# Reworking a nanobody against a YdaT domain toxin, one step at a time

Target, the bacterial toxin YdaT domain-containing protein from Enterobacteriaceae: MEFNFNLIKQTLLTFAAEKGQAYAANKIAEEYIALGGTALRLVAGKTWNNEQNIYHRWIHCDTPLKREKIRQLMPAILTALPRNLSARLVLANSMEYRALQLAKEAVNEAADAYVAATVVDVVSQLNSTPDSLALVLH

Starting binder, a nanobody numbered sequentially along the chain shown: QVQLVESGGGLVQAGGSLRLSCAASGIPLWYINMAWYRQDPGKQRALVARITGLGKIKYDDSVKGRFTISRDNAKNTVHLQMNSLKPEDTAVYYCNARRGSSTDGYWGQGTQVTVSS

Computed backbone of the complex, before any changes:
Amino acid sequence: MEFNFNLIKQTLLTFAAEKGQAYAANKIAEEYIALGGTALRLVAGKTWNNEQNIYHRWIHCDTPLKREKIRQLMPAILTALPRNLSARLVLANSMEYRALQLAKEAVNEAADAYVAATVVDVVSQLNSTPDSLALVLH
Amino acid sequence: QVQLVESGGGLVQAGGSLRLSCAASGIPLWYINMAWYRQDPGKQRALVARITGLGKIKYDDSVKGRFTISRDNAKNTVHLQMNSLKPEDTAVYYCNARRGSSTDGYWGQGTQVTVSS
């Protein structure tokens, strides 16, 4: 599963802006430990260390290692976030969302083809076109 | 609407195997804590197996080595492979989904497992 790391970064920054960066980092670390996480060295109560790892190092996602750290942390991030923020990330990464994006592309391609065909038809049928089609194409 | 639907239960001879499945809709399982519970008549539901959103697995001692919990994120499904079944494994089995350490959770309707001697 590919993650939208830019969206994850912005969501983490929003969480920190709302609750404070130390709180946000510590909440994420607590949920990571509660979920049984061991690969990341996050320690309950080590607020400054957890904050440095998450908000000063890994959040940038600018190397494959940092991206893997965030990928491993995602269950804890989604659990720690307020529901409105976690729902945004879940939707952006869902198989349903990916299917919707493909369907949207298919609709856009069909609409483009229809527009091209309609331009030809409208040019051919000068001066007397009925005004009746507007509401169906949304 | 979150919905959990169990399947795969039934009647099986002692020593046999069953594979329980729990299909989820309305909730993506890949970061959710999933568990199987059993319920005997007149008792509270008891944990059989759990897999966290980070993949940490815990089993009740009575099923270790015989049961295996797994999650298929692509199919949004969790499974319980039940091998070397014993008559005492007879119960209604429930799928449970829970976010993180929260007590908030969802339950399926259950599937009957009956093991005959």

Nothing here was measured in a lab: the structures are computed, and each effect is called from how a structure prediction model scores the interface.

## Step 1: Gly53 to His

With Gly53 to His, the nanobody should bind the target far less avidly than the starting design, so the change is dropped. Gly53 sits in the second binding loop (CDR2), only grazing the target's Leu35 and Pro75. The model finds no reliable pose for the variant, so there are no new contacts to read. A likely reason is bulk: glycine has no side chain, and histidine puts a ring where the binder already runs close to the target.

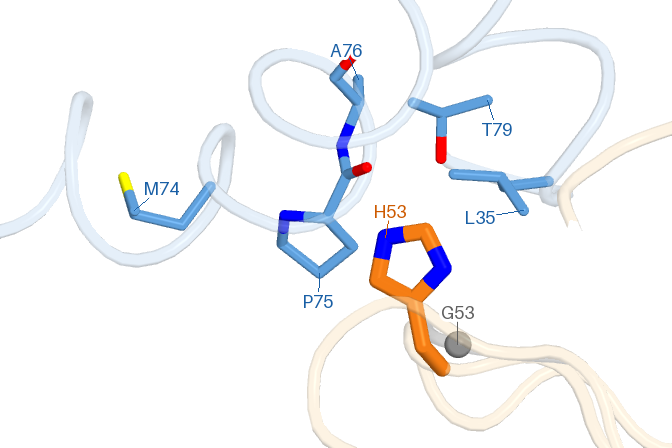
Gly53 to His, with the old side chain in gray, the new one in orange and target residues including Leu35 and Pro75 in blue. Only one of the repeated predictions is pictured each time, with dashes for its possible hydrogen bonds; the text counts only contacts that most of the models share.

## Step 2: Leu54 to His and Gly100 to Tyr

Owing to Leu54 to His and Gly100 to Tyr together, the complex is predicted to weaken greatly, and the working design stays as it was. In CDR2, Leu54 packs against the target's Tyr32, Leu35 and Pro75. Gly100, in the third loop (CDR3), lies lightly against Glu31 and Thr79. The pose is again unreliable. Histidine is more polar than leucine and probably suits that greasy patch less well, but the pair can't be separated here.

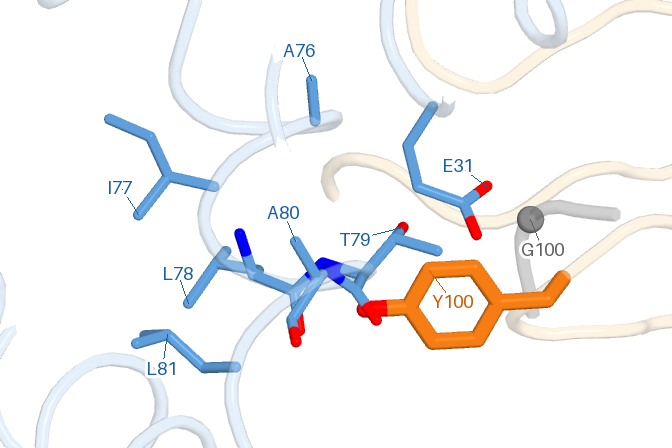
Gly100 to Tyr, shown near target residues including Glu31, Leu78 and Thr79.

## Step 3: Gly53 to Leu and Lys56 to Asn

Note on Gly53 to Leu with Lys56 to Asn: predicted binding goes down by a wide margin, and neither change is kept. Gly53 returns with a greasy side chain instead of a ring, while Lys56, also in CDR2, gives up a long side chain that rests on the target's Gly36. No dependable pose comes out. Added bulk at position 53 could again be the trouble, though the shorter Asn56 may contribute.

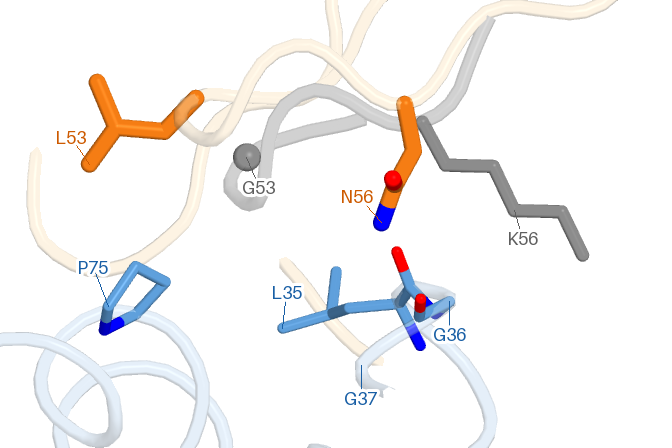
Gly53 to Leu and Lys56 to Asn, with the target's Leu35, Gly36, Gly37 and Pro75.

## Step 4: Pro28 to Leu and Thr52 to His

The variant with Pro28 to Leu and Thr52 to His probably binds about as strongly as the working design, which therefore stays in place. Pro28, in the first loop (CDR1), packs on the target's Val90, and Leu28 has no lasting contact. The Thr52 side chain hydrogen-bonds to the backbone of Leu35; His52 instead packs on Leu35 and Gly36. The binder shifts. Trp30 and Tyr31 lose contacts with Leu78, and Tyr31 also leaves Val90, while Asn33 gains a hydrogen bond to the backbone of Ala34 and Leu54 gains one, backbone to backbone, with Leu35. These gains may offset the losses.

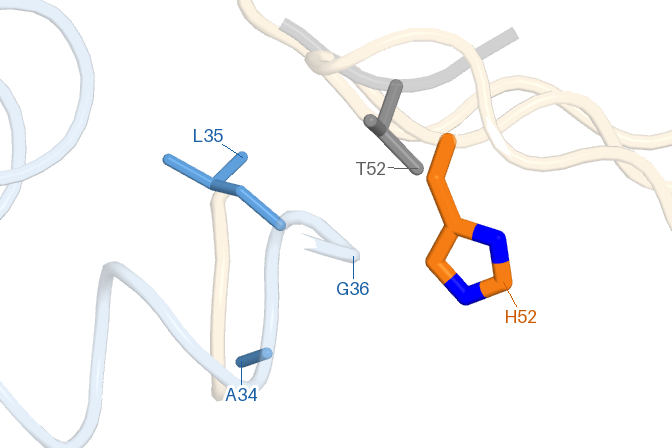
Thr52 to His, beside the target's Ala34, Leu35 and Gly36.

## Step 5: Tyr31 to Phe and Thr52 to Ile

With Tyr31 to Phe and Thr52 to Ile, the nanobody should bind the target far less avidly than the working design, and both changes are set aside. Tyr31, in CDR1, packs on the target's Pro75, Leu78 and Val90; Thr52 holds the backbone of Leu35. The variant's pose can't be trusted. Isoleucine is similar in size to threonine but can't make that side-chain hydrogen bond, which may matter. Phe31 also loses a hydroxyl, so the blame stays shared.

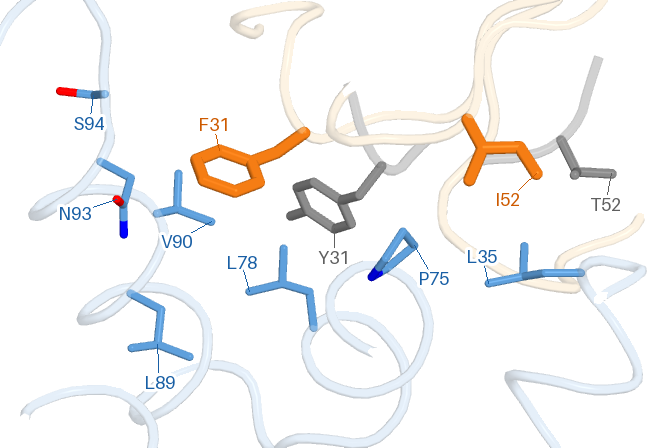
Tyr31 to Phe and Thr52 to Ile, near target residues including Leu35, Pro75, Leu78 and Val90.

## Step 6: Tyr31 to Leu and Lys56 to Thr

Owing to Tyr31 to Leu and Lys56 to Thr, the complex is predicted to hold much as before, so the working design carries on unchanged. Leu31 keeps the packing on Pro75 but loses Leu78 and Val90. At position 56, packing on Gly36 gives way to a hydrogen bond from the Thr56 side chain to that residue's backbone. The pose shifts too: Asn33 bonds to the backbone of Ala34, Leu54 pairs backbone to backbone with Leu35, and Thr52 touches Gly36. The new polar contacts plausibly make up for the lost aromatic surface.

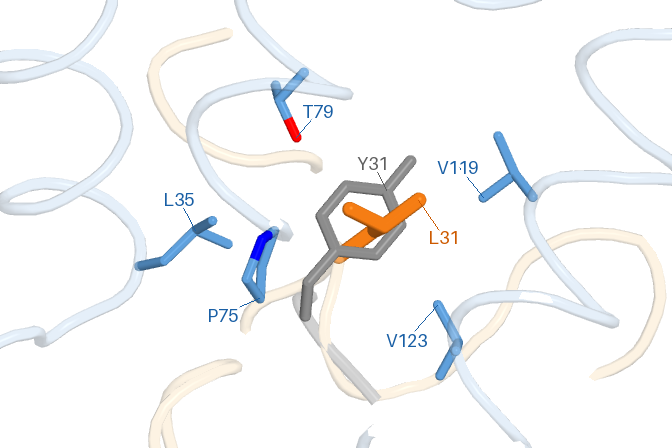
Tyr31 to Leu, with the old binder laid onto the new pose and target residues including Leu35, Pro75 and Thr79.

## Step 7: Leu54 to Val

Note on Leu54 to Val: predicted binding goes down, plainly though not drastically, and Leu54 stays. This change stands alone, so the effect belongs to it. Leu54 fills a patch made by the target's Tyr32, Leu35 and Pro75. Valine is just as greasy but smaller, so it probably fills that patch less completely. The variant's own pose is too uncertain to confirm this.

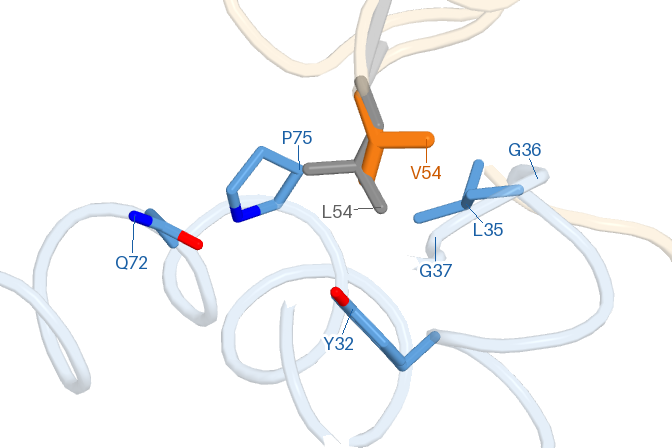
Leu54 to Val, with target residues including Tyr32, Leu35 and Pro75.

## Step 8: Arg99 to Leu and Gly100 to Leu

The variant with Arg99 to Leu and Gly100 to Leu probably binds much less strongly, and the working design is kept. Both residues are in CDR3, and both touch the target only lightly: Arg99 near Thr79 and Arg83, Gly100 near Glu31 and Thr79. No solid pose emerges. Such slight contacts don't explain so large a drop, although two greasy side chains beside polar and charged target residues look like a poor match.

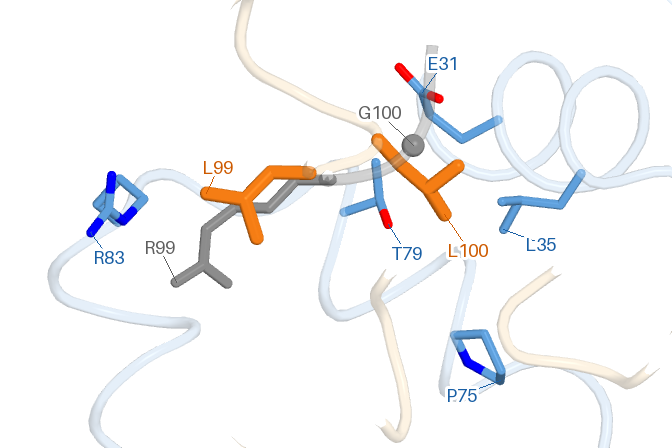
Arg99 to Leu and Gly100 to Leu, near target residues including Glu31, Thr79 and Arg83.

## Step 9: Tyr31 to Trp and Ser101 to Arg

With Tyr31 to Trp and Ser101 to Arg, the nanobody should bind the target more avidly than the working design, so both changes are carried forward. Trp31 packs on the same Pro75, Leu78 and Val90 as Tyr31 did, with a larger aromatic surface. In CDR3, Ser101 had hydrogen-bonded to the target's Glu31 through both backbone and side chain. Arg101 forms a salt bridge with Glu31 and packs on Ala34, despite sitting near the like-charged Lys27. The pose shifts as well. Opposite charge at Glu31 is a plausible source of the gain, but Trp31 may share it.

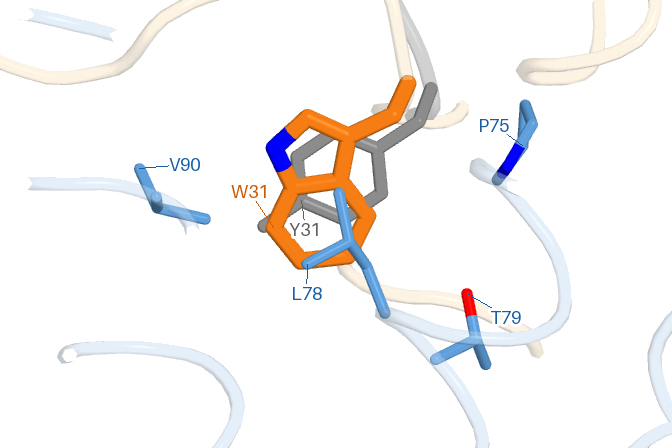
Tyr31 to Trp, against the target's Pro75, Leu78, Thr79 and Val90.

## Step 10: Thr52 to Tyr and Arg99 to Ile

Owing to Thr52 to Tyr and Arg99 to Ile, the complex is predicted to weaken severely, and neither change is adopted. In the updated working design, Arg99 does far more than before: its side chain hydrogen-bonds to the backbone of Leu78, Thr79 and Leu81 and to Ser86, and packs on Arg83 despite the like charge. Isoleucine can make none of those hydrogen bonds, which probably hurts. Tyr52 is also much bulkier than threonine, and the unreliable pose doesn't divide the blame.

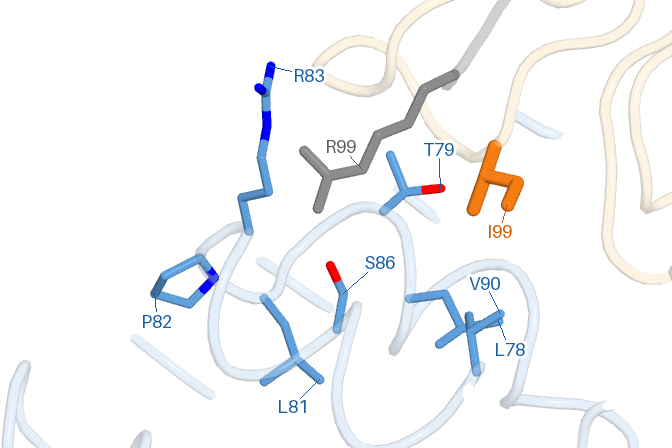
Arg99 to Ile, near target residues including Leu78, Thr79, Leu81 and Ser86.

## Step 11: Thr52 to Val and Asp104 to His

Note on Thr52 to Val with Asp104 to His: predicted binding goes down sharply, so the working design is untouched. Valine closely matches threonine in size but lacks the hydroxyl that bonds to Leu35's backbone. Asp104, in CDR3, sits lightly against the target's Arg83, and histidine gives up its negative charge there. Either loss could matter, and with no trustworthy pose they can't be told apart.

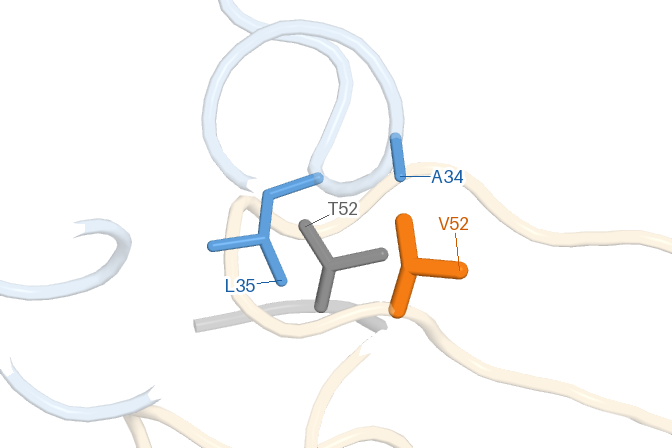
Thr52 to Val, beside the target's Ala34 and Leu35.

## Step 12: Gly53 to His and Arg99 to Lys

The variant with Gly53 to His and Arg99 to Lys probably binds much less strongly, and both changes are rejected. His53 did badly by itself in step 1, so it may account for much of this. Lys99 keeps the positive charge but has fewer hydrogen-bonding groups than arginine, so it would struggle to replace every bond to Leu78, Thr79, Leu81 and Ser86. The pose is not reliable enough to check.

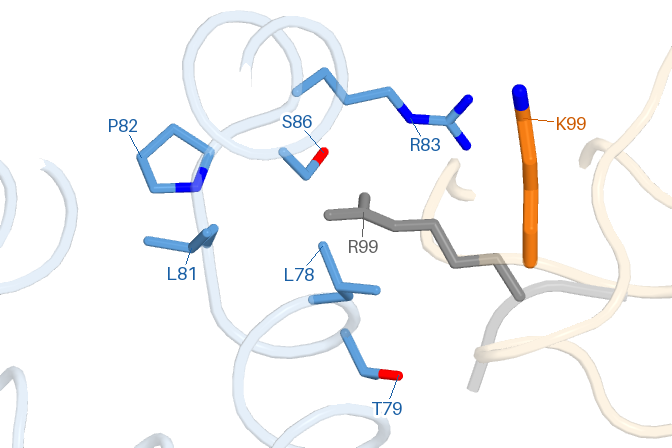
Arg99 to Lys, with target residues including Leu78, Thr79, Leu81 and Ser86.

## Step 13: Met34 to Val

With Met34 to Val, the nanobody should bind the target more avidly than the working design, and Val34 joins Trp31 and Arg101 in it. Position 34 is in CDR1, yet neither methionine nor valine keeps a lasting contact with the target. The contacts therefore don't explain the gain. An indirect effect within the binder is possible, but nothing here shows it.

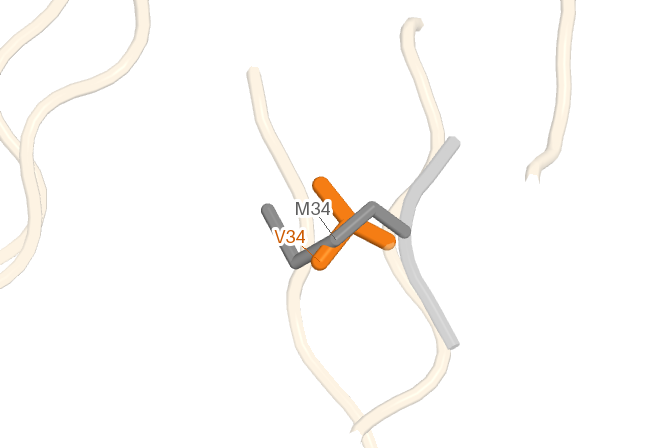
Met34 to Val, with no target residue close enough to be drawn.

## Step 14: Pro28 to Ile and Trp30 to Phe

Owing to Pro28 to Ile and Trp30 to Phe, the complex is predicted to weaken greatly, so neither is kept. Trp30, in CDR1, now packs across the target's Met1, Phe3, Met74, Pro75 and Leu78, while Pro28 touches Val90. Phenylalanine is aromatic but smaller, and probably can't cover so broad a greasy surface. The pose is unreliable, and Ile28 may add to the harm.

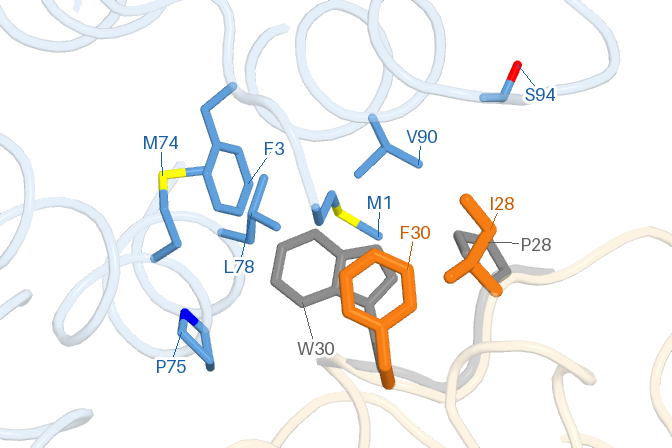
Trp30 to Phe and Pro28 to Ile, near target residues including Phe3, Met74, Pro75, Leu78 and Val90.

## Step 15: Pro28 to Leu and Asp104 to Ser

Note on Pro28 to Leu with Asp104 to Ser: predicted binding goes down by a large amount, and the working design stands. Asp104 now forms a salt bridge with the target's Arg83, which uncharged serine can't do. Leu28 was tolerated in step 4 alongside His52, which makes the lost charge the likelier culprit. That was in an earlier design, though, and this pose is not dependable.

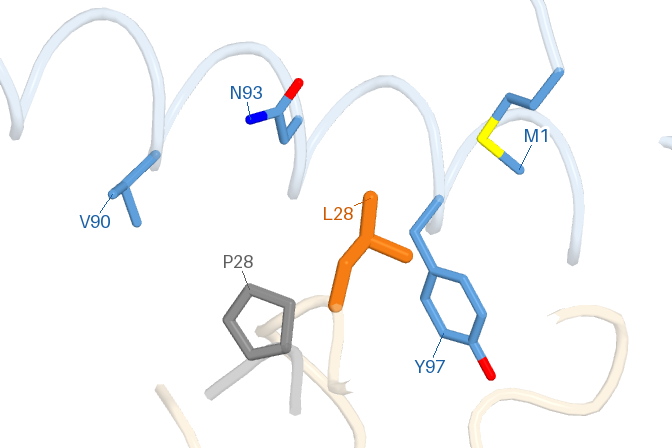
Pro28 to Leu, with the target's Met1, Val90, Asn93 and Tyr97.

## Step 16: Gly53 to Ser and Leu54 to Pro

The variant with Gly53 to Ser and Leu54 to Pro probably binds much less strongly, and CDR2 is left alone. Ser53 is a small addition, but Pro54 replaces the leucine that packs on Tyr32, Leu35 and Pro75. Proline is smaller and more rigid, so it may both lose packing and disturb the loop. No reliable pose separates the two.

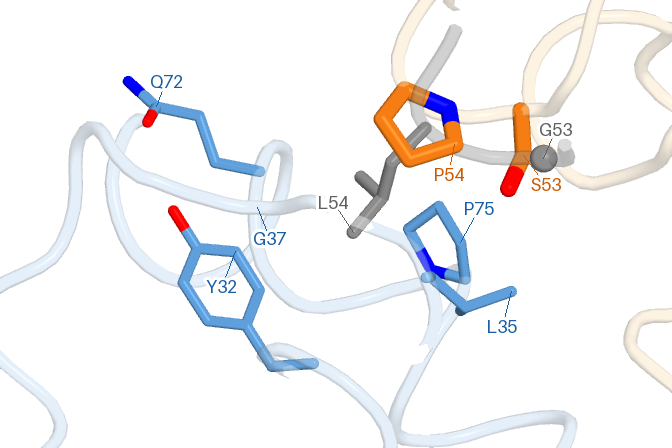
Leu54 to Pro and Gly53 to Ser, near target residues including Tyr32, Leu35 and Pro75.

## Step 17: Pro28 to Glu and Ser102 to Asp

With Pro28 to Glu and Ser102 to Asp, the nanobody should bind the target more avidly than the working design, so both changes go in. Glu28 only brushes Val90 and Ser94, where Pro28 had packed on Val90. In CDR3, Ser102 had no lasting contact, whereas Asp102 forms a salt bridge with Arg83, taking over from Asp104, which loses its own. A better-placed negative charge may help, but the contribution of Glu28 is unresolved.

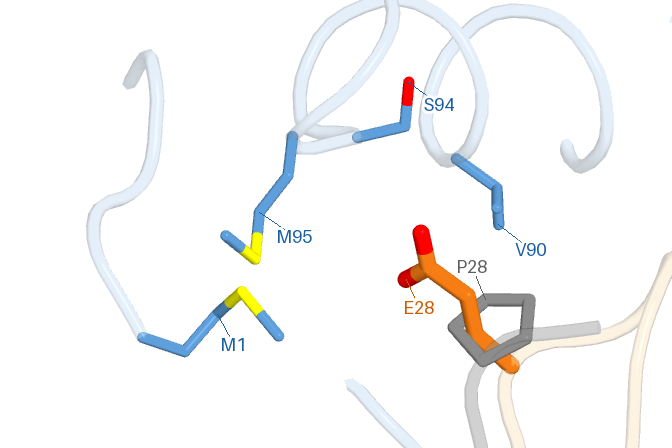
Pro28 to Glu, near the target's Met1, Val90, Ser94 and Met95.

## The best design

The best design overall is the one from step 17, carrying Glu28, Trp31, Val34, Arg101 and Asp102. It is predicted to bind far better than the starting nanobody, with a confident modelled interface.

Best binder: QVQLVESGGGLVQAGGSLRLSCAASGIELWWINVAWYRQDPGKQRALVARITGLGKIKYDDSVKGRFTISRDNAKNTVHLQMNSLKPEDTAVYYCNARRGRDTDGYWGQGTQVTVSS

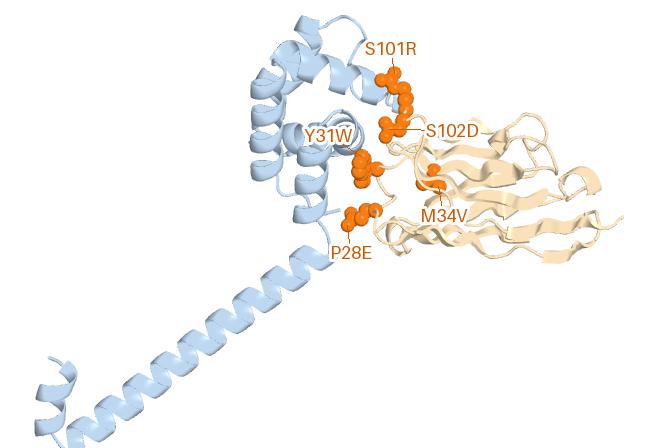
The whole final complex, with the target in pale blue, the binder in pale orange and the side chains that differ from the start as orange spheres.

## What this target wants from a binder

The predictions favor a broad greasy contact flanked by well-matched charges. Trp30 and Trp31 cover the surface around Pro75 and Leu78. Large aromatics look best there, although Leu31 was tolerated alongside Thr56. Leu54 should stay: trimming it to valine alone was costly. Gly53 is best left bare, since histidine alone did great harm and every other substitution there came in a losing pair.

At position 52, a side chain that can hydrogen-bond to Leu35's backbone seems useful. Valine, isoleucine and tyrosine all appeared in losing pairs, while histidine held level in a shifted pose. Position 56 looks adaptable, as threonine could replace lysine in one pairing.

In CDR3, the predictions favor arginine at 99 for its hydrogen bonds, a positive charge at 101 facing Glu31, and a negative charge facing Arg83, from Asp102 or Asp104. Leucine, isoleucine and lysine at 99 all came in losing pairs, so avoiding them is sensible but not proven residue by residue. Val34 is worth keeping even though its benefit is unexplained.